How does a small helical protein grip a surface that is oily in one place and charged right beside it? This site, on a cystatin domain-containing protein from Hexamita inflata, sets valines, leucines and an isoleucine alongside arginine, lysine and aspartate. A binder has to cover the greasy parts without stranding a charge away from water.

Nothing here comes from experiment: the structures and outcomes are all computed.

The target sequence: MLFLLYSTQMVGGFTERSLDSIDPKIMSLVSDYMLNTVKQKDFKITSVQSQVVAGINFKFTVEFGGKRAILVVFRSLSQQIEVSSYTELNDEM

The starting design, an 86-residue minibinder: SISEKERKILKALLEAVENLSEKFEKGIDMFSPSTKDFLEDTVLEVLKAFGLRAEELKEAFKNKDAERVIEVFNEIKEDIRKLIAQ

Co-folded model of the target and the binder:
């Protein structure tokens, strides 16, 4: 029973994280991606969530120029760190 | 009765724990900032999600008790192997 409770409830859920708790290497990758790929030097991170997978997905919500976007960074259990997706959000109608 | 998705995660976790355990047994890079970051930001979070002695490992690592860390790694590896084997 104990193993079933831990197995079914913890994996795949998103947990809100404090920005201060995020590894600086991941924060640097976010900044580098925003500057070099999105071409936005000035941006604000409004939230970060983490999700347990075969590693951790860090889901960043960013704001710039009146827009919002979701940037996902994946840190694997083999110590690789990469941007796995970037999606600009349109206002929903 | 774990899902195939959970089984794949546990196999990746086992490999990560085996690699960390080997480093500690050899005295290589045990308490470095890079090991601390990987352990705290990734390995401990995955262990916690599966209920696999995350707090025991965290405490041993915080205390820099290399012998206890190795002992906890060995217990975690056994737990994972049992889960994978069903």
């Amino acid at each position: 029973m104990l193993f079933l409770l831990y197995s079914t409830q913890m994996v795949g859920g998103f947990t809100e994280r404090s920005l201060d708790s995020i590894d600086p290497k991941i924060m640097s990758l976010v900044s580098d991606y925003m500057l070099n790929t999105v071409k936005q030097k000035d941006f604000k991170i409004t939230s970060v969530q983490s999700q347990v997978v075969a590693g951790i997905n860090f889901k960043f919500t960013v704001e710039f120029g009146g827009k919002r976007a979701i940037l996902v960074v994946f840190r694997s259990l083999s110590q690789q760190i990469e941007v796995s997706s970037y999606t600009e959000l349109n206002d929903e109608m | 009765s774990i899902s195939e998705k959970e089984r794949k995660i546990l196999k990746a976790l086992l490999e990560a724990v085996e690699n960390l355990s080997e480093k500690f047994e050899k005295g290589i890079d045990m308490f470095s900032p890079s090991t601390k970051d990987f352990l705290e930001d990734t390995v401990l979070e995955v262990l916690k999600a599966f209920g696999l002695r995350a707090e025991e490992l965290k405490e041993a690592f915080k205390n820099k008790d290399a012998e206890r860390v190795i002992e906890v790694f060995n217990e975690i590896k056994e737990d994972i192997r049992k889960l994978i084997a069903q």

In each round, a script makes several changes to the best design so far. Residues belong to the binder unless marked as the target's.

## Round 1: K23L, A49I

Lys23 grazes target Gln79, while Ala49 rests against target Met10 and Val52. What do K23L and A49I do?

Predicted binding is much weaker, and the binder has no reliable placement. Isoleucine may be too bulky for the alanine's space, though either change could be responsible. The starting design stays.

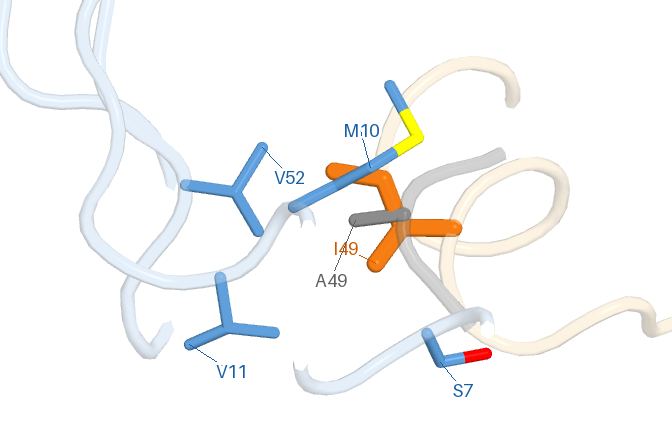
A49I near target Met10 and Val52, with the old side chain gray, the new one orange and target residues blue. Here and below, any dashes link polar atoms that lie close in one sampled model; the text goes by what most predictions agree on, which may be fewer bonds.

## Round 2: T35M, D37Y, I80L

On helix 2, Asp37 lies against target Asp23; Thr35 and Ile80 have no lasting contacts. How do T35M, D37Y and I80L fare?

Predicted binding is improved, and all three carry forward. Tyr37 covers target Asp23 and Pro24, while Met35 and Leu80 stay off the target. Swapping a repelling negative charge for a neutral ring is the likeliest explanation, although D37Y is not tested alone.

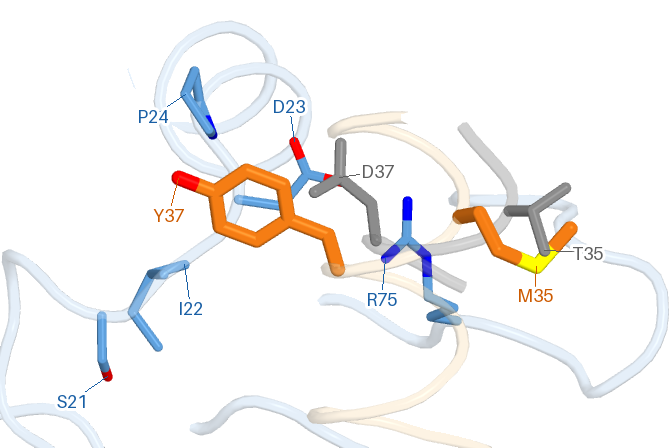
D37Y and T35M, with target Asp23 and Pro24.

## Round 3: F38S, D41W, F50L, Q86F

Phe38 touches target Leu77 and Gln79, and Asp41 forms a salt bridge with target Arg75. Phe50 meets target Leu4 and Val11, and Gln86 target Met1. What follows from F38S, D41W, F50L and Q86F?

The variant is a far poorer predicted binder, with no dependable pose. Giving up both phenylalanines and a charge pair probably removes too much.

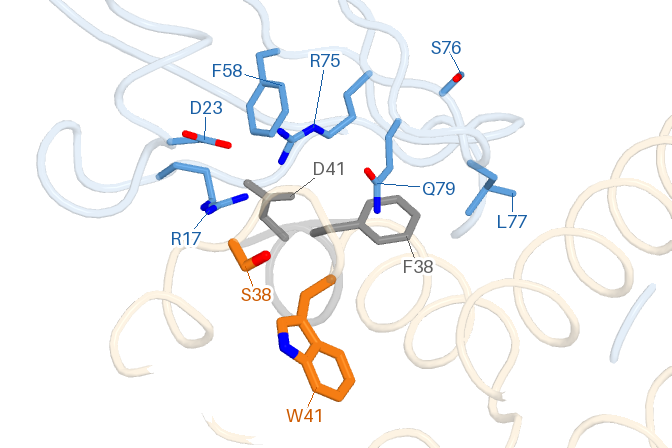
D41W and F38S, with target Arg75, Leu77 and Gln79.

## Round 4: A16V, F38L, F50G

Ala16 and Phe38 share target Leu77, while Phe50 lies against target Leu4 and Val11. What about A16V, F38L and F50G?

They are predicted to diminish binding sharply, leaving the interface uncertain. Leucine may not replace a flat ring, and glycine both removes a side chain and tends to loosen helices.

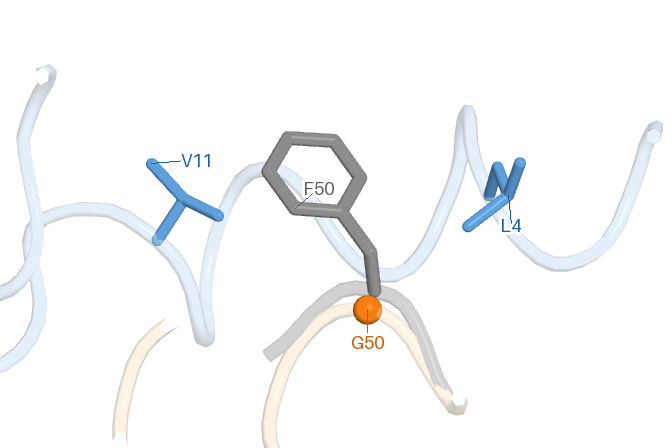
F50G, with target Leu4 and Val11.

## Round 5: S1D, V43W, E45D, L83Q

Val43 skims target Leu77, Glu45 leans on target Ile56, and Leu83 meets target Leu4; Ser1 has no steady partner. How do S1D, V43W, E45D and L83Q play out?

Predicted binding is greatly reduced, and no clear complex emerges. Tryptophan could crowd its neighbors, while the shorter aspartate and polar glutamine could sacrifice nonpolar contact.

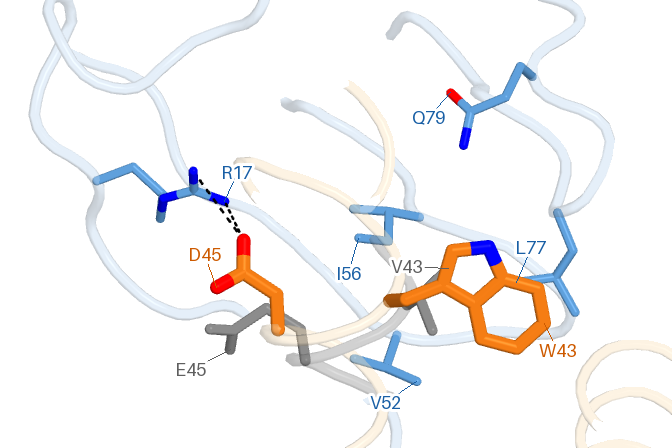
E45D and V43W, with target Ile56 and Leu77.

## Round 6: E6Q, F38M, E45I, F50W

Glu6 brushes target Thr8, while Phe38, Glu45 and Phe50 cover target Leu77, Ile56 and Val11, respectively. What comes of E6Q, F38M, E45I and F50W?

Predicted binding is far weaker, with the pose unresolved. Three replacements are hydrophobic, which suggests that greasiness cannot substitute for shape.

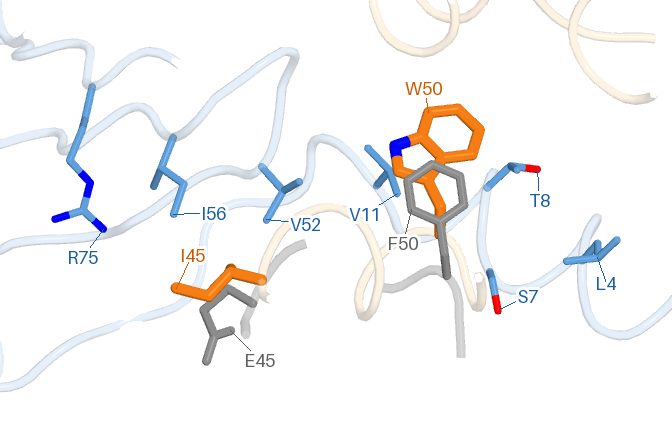
F50W and E45I, with target Val11 and Ile56.

## Round 7: A16L, F38Y, F50L

Ala16 and Phe38 contact target Leu77, and Phe50 target Leu4 and Val11. What happens with A16L, F38Y and F50L?

This is a much poorer predicted binder, without a trustworthy placement. Tyrosine keeps the ring, so the cause may be its added hydroxyl, crowding at position 16 or lost coverage at 50.

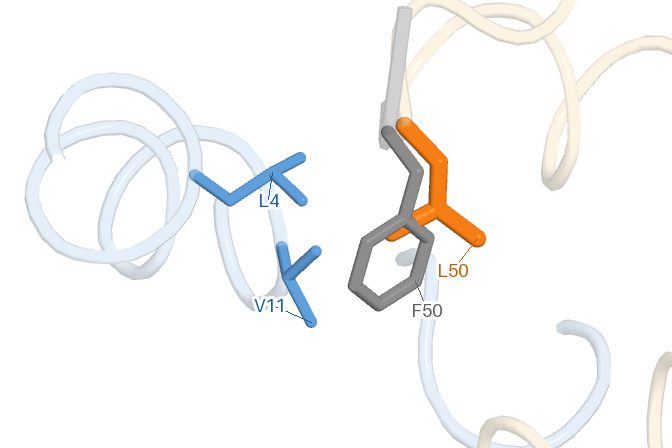
F50L, with target Leu4 and Val11.

## Round 8: F38E, E45N

Phe38 sits on target Leu77 and Gln79, and Glu45 on target Ile56. How does the design take F38E and E45N?

Predicted binding is sharply reduced, and the new contacts cannot be read reliably. A charge against leucine is probably costly, and asparagine offers less carbon chain than glutamate. The round 2 design remains the best so far.

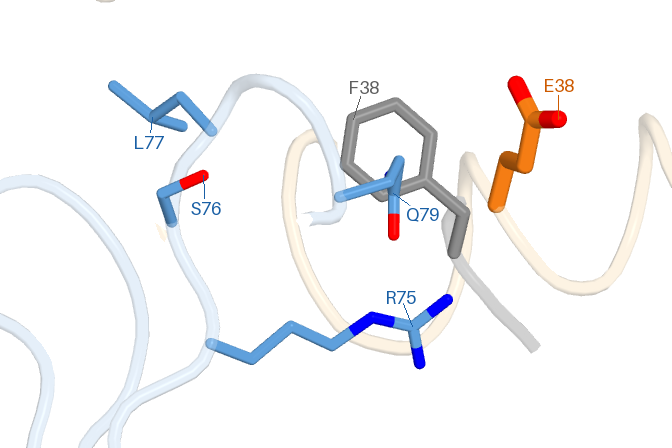
F38E, with target Arg75, Leu77 and Gln79.

## Round 9: A12L, S34D

Ala12 only just reaches target Leu77, as Ser34 does target Lys25. What do A12L and S34D bring?

They are predicted to boost binding, and both are kept. Asp34 forms a salt bridge with target Lys25, and Leu12 takes over from Ala16 against target Leu77. Asp41 also pairs with target Arg17. Charge matching and added nonpolar surface may both contribute.

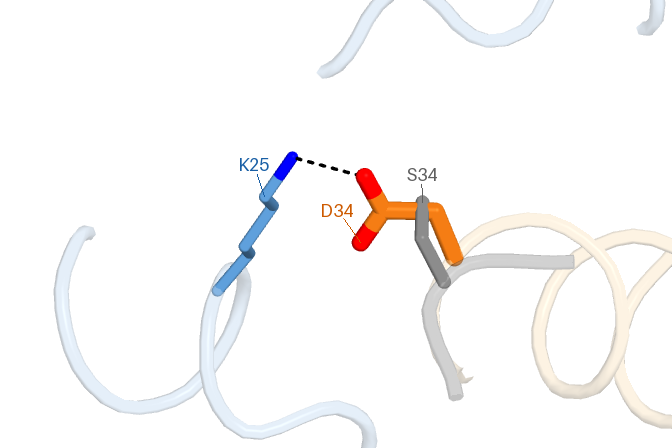
S34D, with target Lys25.

## Round 10: I9V, L13I, E75P

On helix 1, Ile9 touches target Ala54 and Leu13 target Leu77; Glu75 is outside the interface. What is the effect of I9V, L13I and E75P?

Predicted binding is much weaker, with no settled pose. Proline may disrupt helix 4, and the two reshaped side chains may fit less closely.

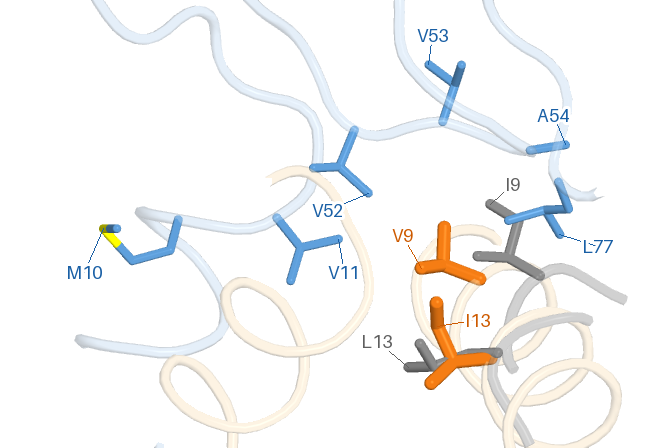
I9V and L13I, with target Ala54 and Leu77.

## Round 11: E45F, G51A, E75K, D79E

Glu45 rests on target Ile56, whereas Gly51, Glu75 and Asp79 lack steady contacts. Where do E45F, G51A, E75K and D79E lead?

The result is a far poorer predicted binder that cannot be placed with confidence. Every variant replacing Glu45 has fared similarly, hinting that its length and charge suit this spot, though it never changes alone.

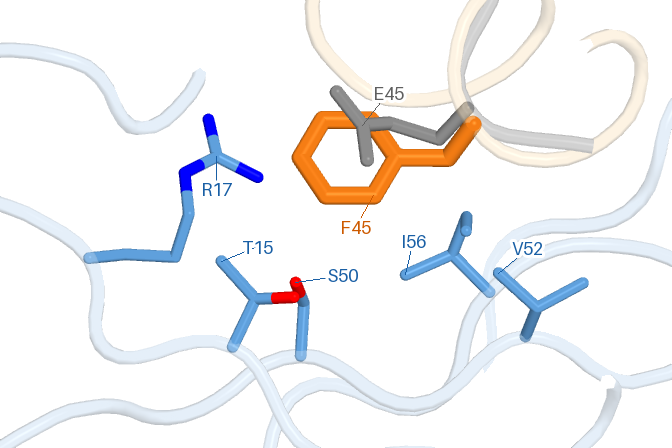
E45F, with target Arg17 and Ile56.

## Round 12: M30R, L44A, E75K

Met30, Leu44 and Glu75 have no consistent hold on the target. Do M30R, L44A and E75K matter?

Predicted binding is essentially unchanged, so the round 9 design stays. The new residues also remain off the target, which may explain the indifference.

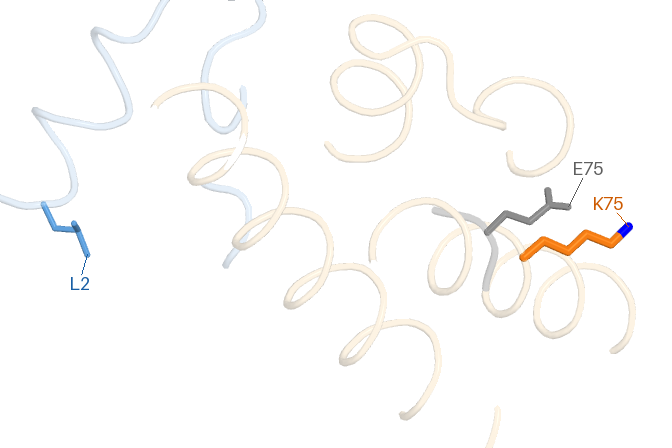
E75K, with target Leu2.

## Round 13: N19K, G51N, F61Y, E75K

Asn19, Gly51, Phe61 and Glu75 also lack stable target contacts. What do N19K, G51N, F61Y and E75K yield?

Predicted binding is stronger, and all four carry forward. None gains a steady contact. Asp41 pairs with target Arg75 in place of Arg17, and Ala16 replaces Leu12 against target Leu77. The effect may be indirect; the contacts do not explain it.

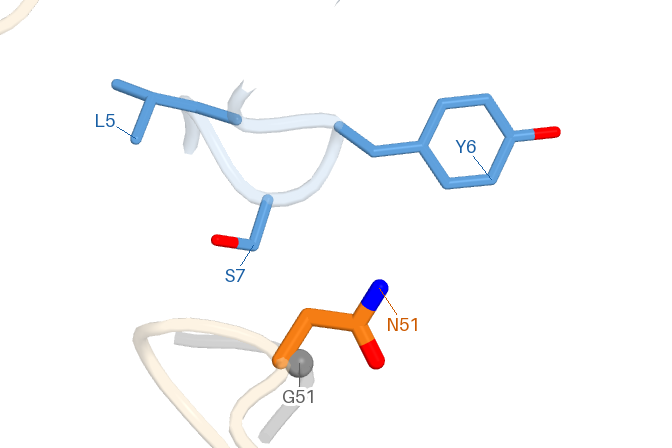
G51N, with target Leu5, Tyr6 and Ser7.

## Round 14: S1W, I9V, L83R, Q86Y

Ile9 now touches target Val53 and Ala54. Leu83 meets target Leu5, which Ser1 grazes, and Gln86 is free. How do S1W, I9V, L83R and Q86Y compare?

Predicted binding is reduced. Val9 reaches only target Ala54, the other new residues hold nothing steadily, and Phe50 loses target Val11. Thinner hydrophobic contact is a plausible cause.

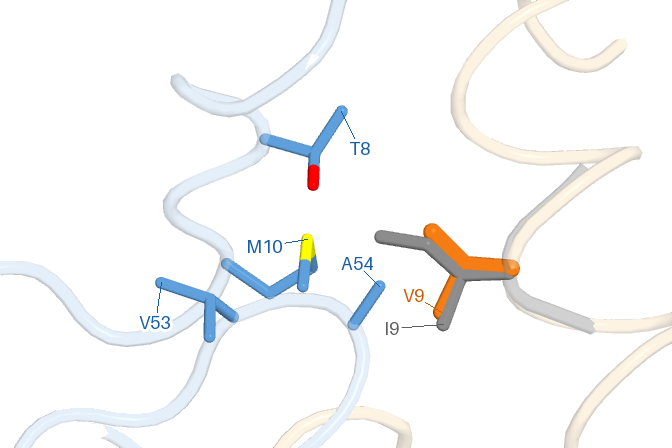
I9V, with target Val53 and Ala54.

## Round 15: E15K, P33E

Neither Glu15 nor Pro33 consistently touches the target. What happens with E15K and P33E?

The pair is predicted to diminish binding. Neither new residue engages the target, and the contacts offer no explanation.

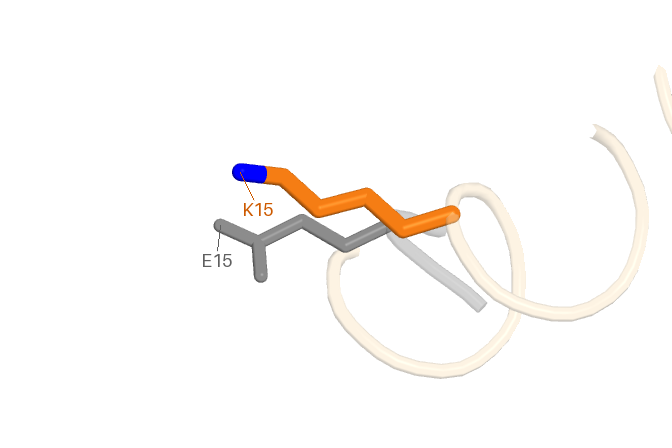
E15K, with no target residue near enough to draw.

## Round 16: S21N, L44A

Ser21 and Leu44 sit outside the steady interface. What do S21N and L44A do?

Predicted binding is weaker. Both positions stay off the target, but Asp41 trades target Phe58 and Arg75 for target Arg17. L44A also appears in the neutral round 12, so S21N or the combination may be responsible.

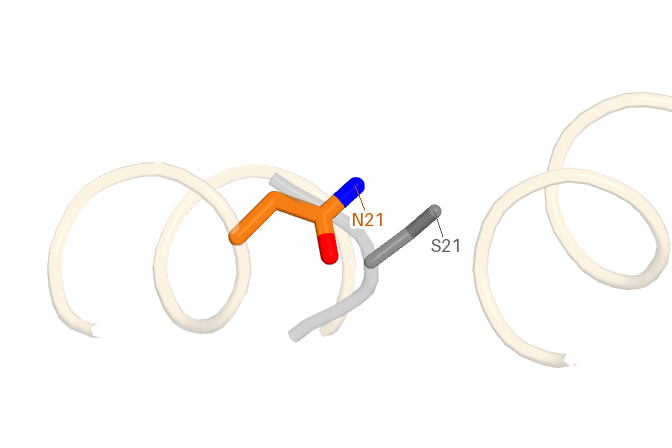
S21N, with every target residue too far away to be shown.

## What the target asks for

The round 13 design is the best overall, and a far better predicted binder than the start. It carries A12L, N19K, S34D, T35M, D37Y, G51N, F61Y, E75K and I80L.

Its sequence: SISEKERKILKLLLEAVEKLSEKFEKGIDMFSPDMKYFLEDTVLEVLKAFNLRAEELKEAYKNKDAERVIEVFNKIKEDLRKLIAQ

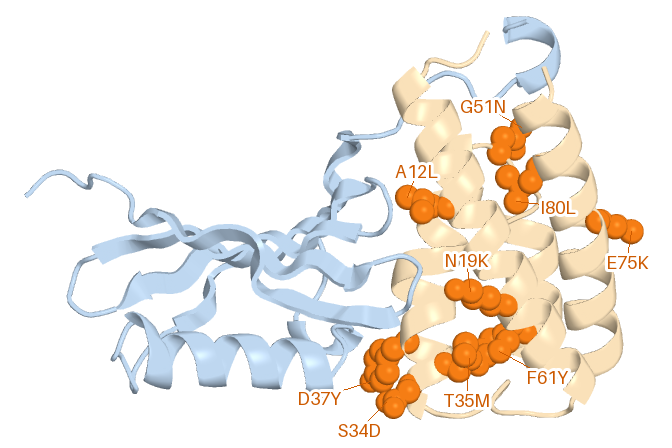
The final complex, with the target pale blue, the binder pale orange and side chains that differ from the start as orange spheres.

The predictions favor keeping the central contacts in their original shapes. On helix 1, that means Ile9 against target Val53 and Ala54, with Leu13 and a small Ala16 against target Leu77. On helix 2, it means the Phe38 ring on target Leu77, Thr42 and Glu45 on target Ile56, Val46 and a small Ala49 on target Val52, and Phe50 on target Val11. Leu83 adds nonpolar contact with target Leu5.

Around this center, the favored designs match the target's charges: Asp34 faces target Lys25, Asp41 faces target Arg75, and neutral Tyr37 covers target Asp23 and Pro24.

The predictions argue against an acid at position 37, replacing Phe38, Glu45 or Phe50, enlarging Ala16 or Ala49, trimming Ile9, and putting proline within helix 4. Because the changes always come in groups, each of these preferences remains an inference.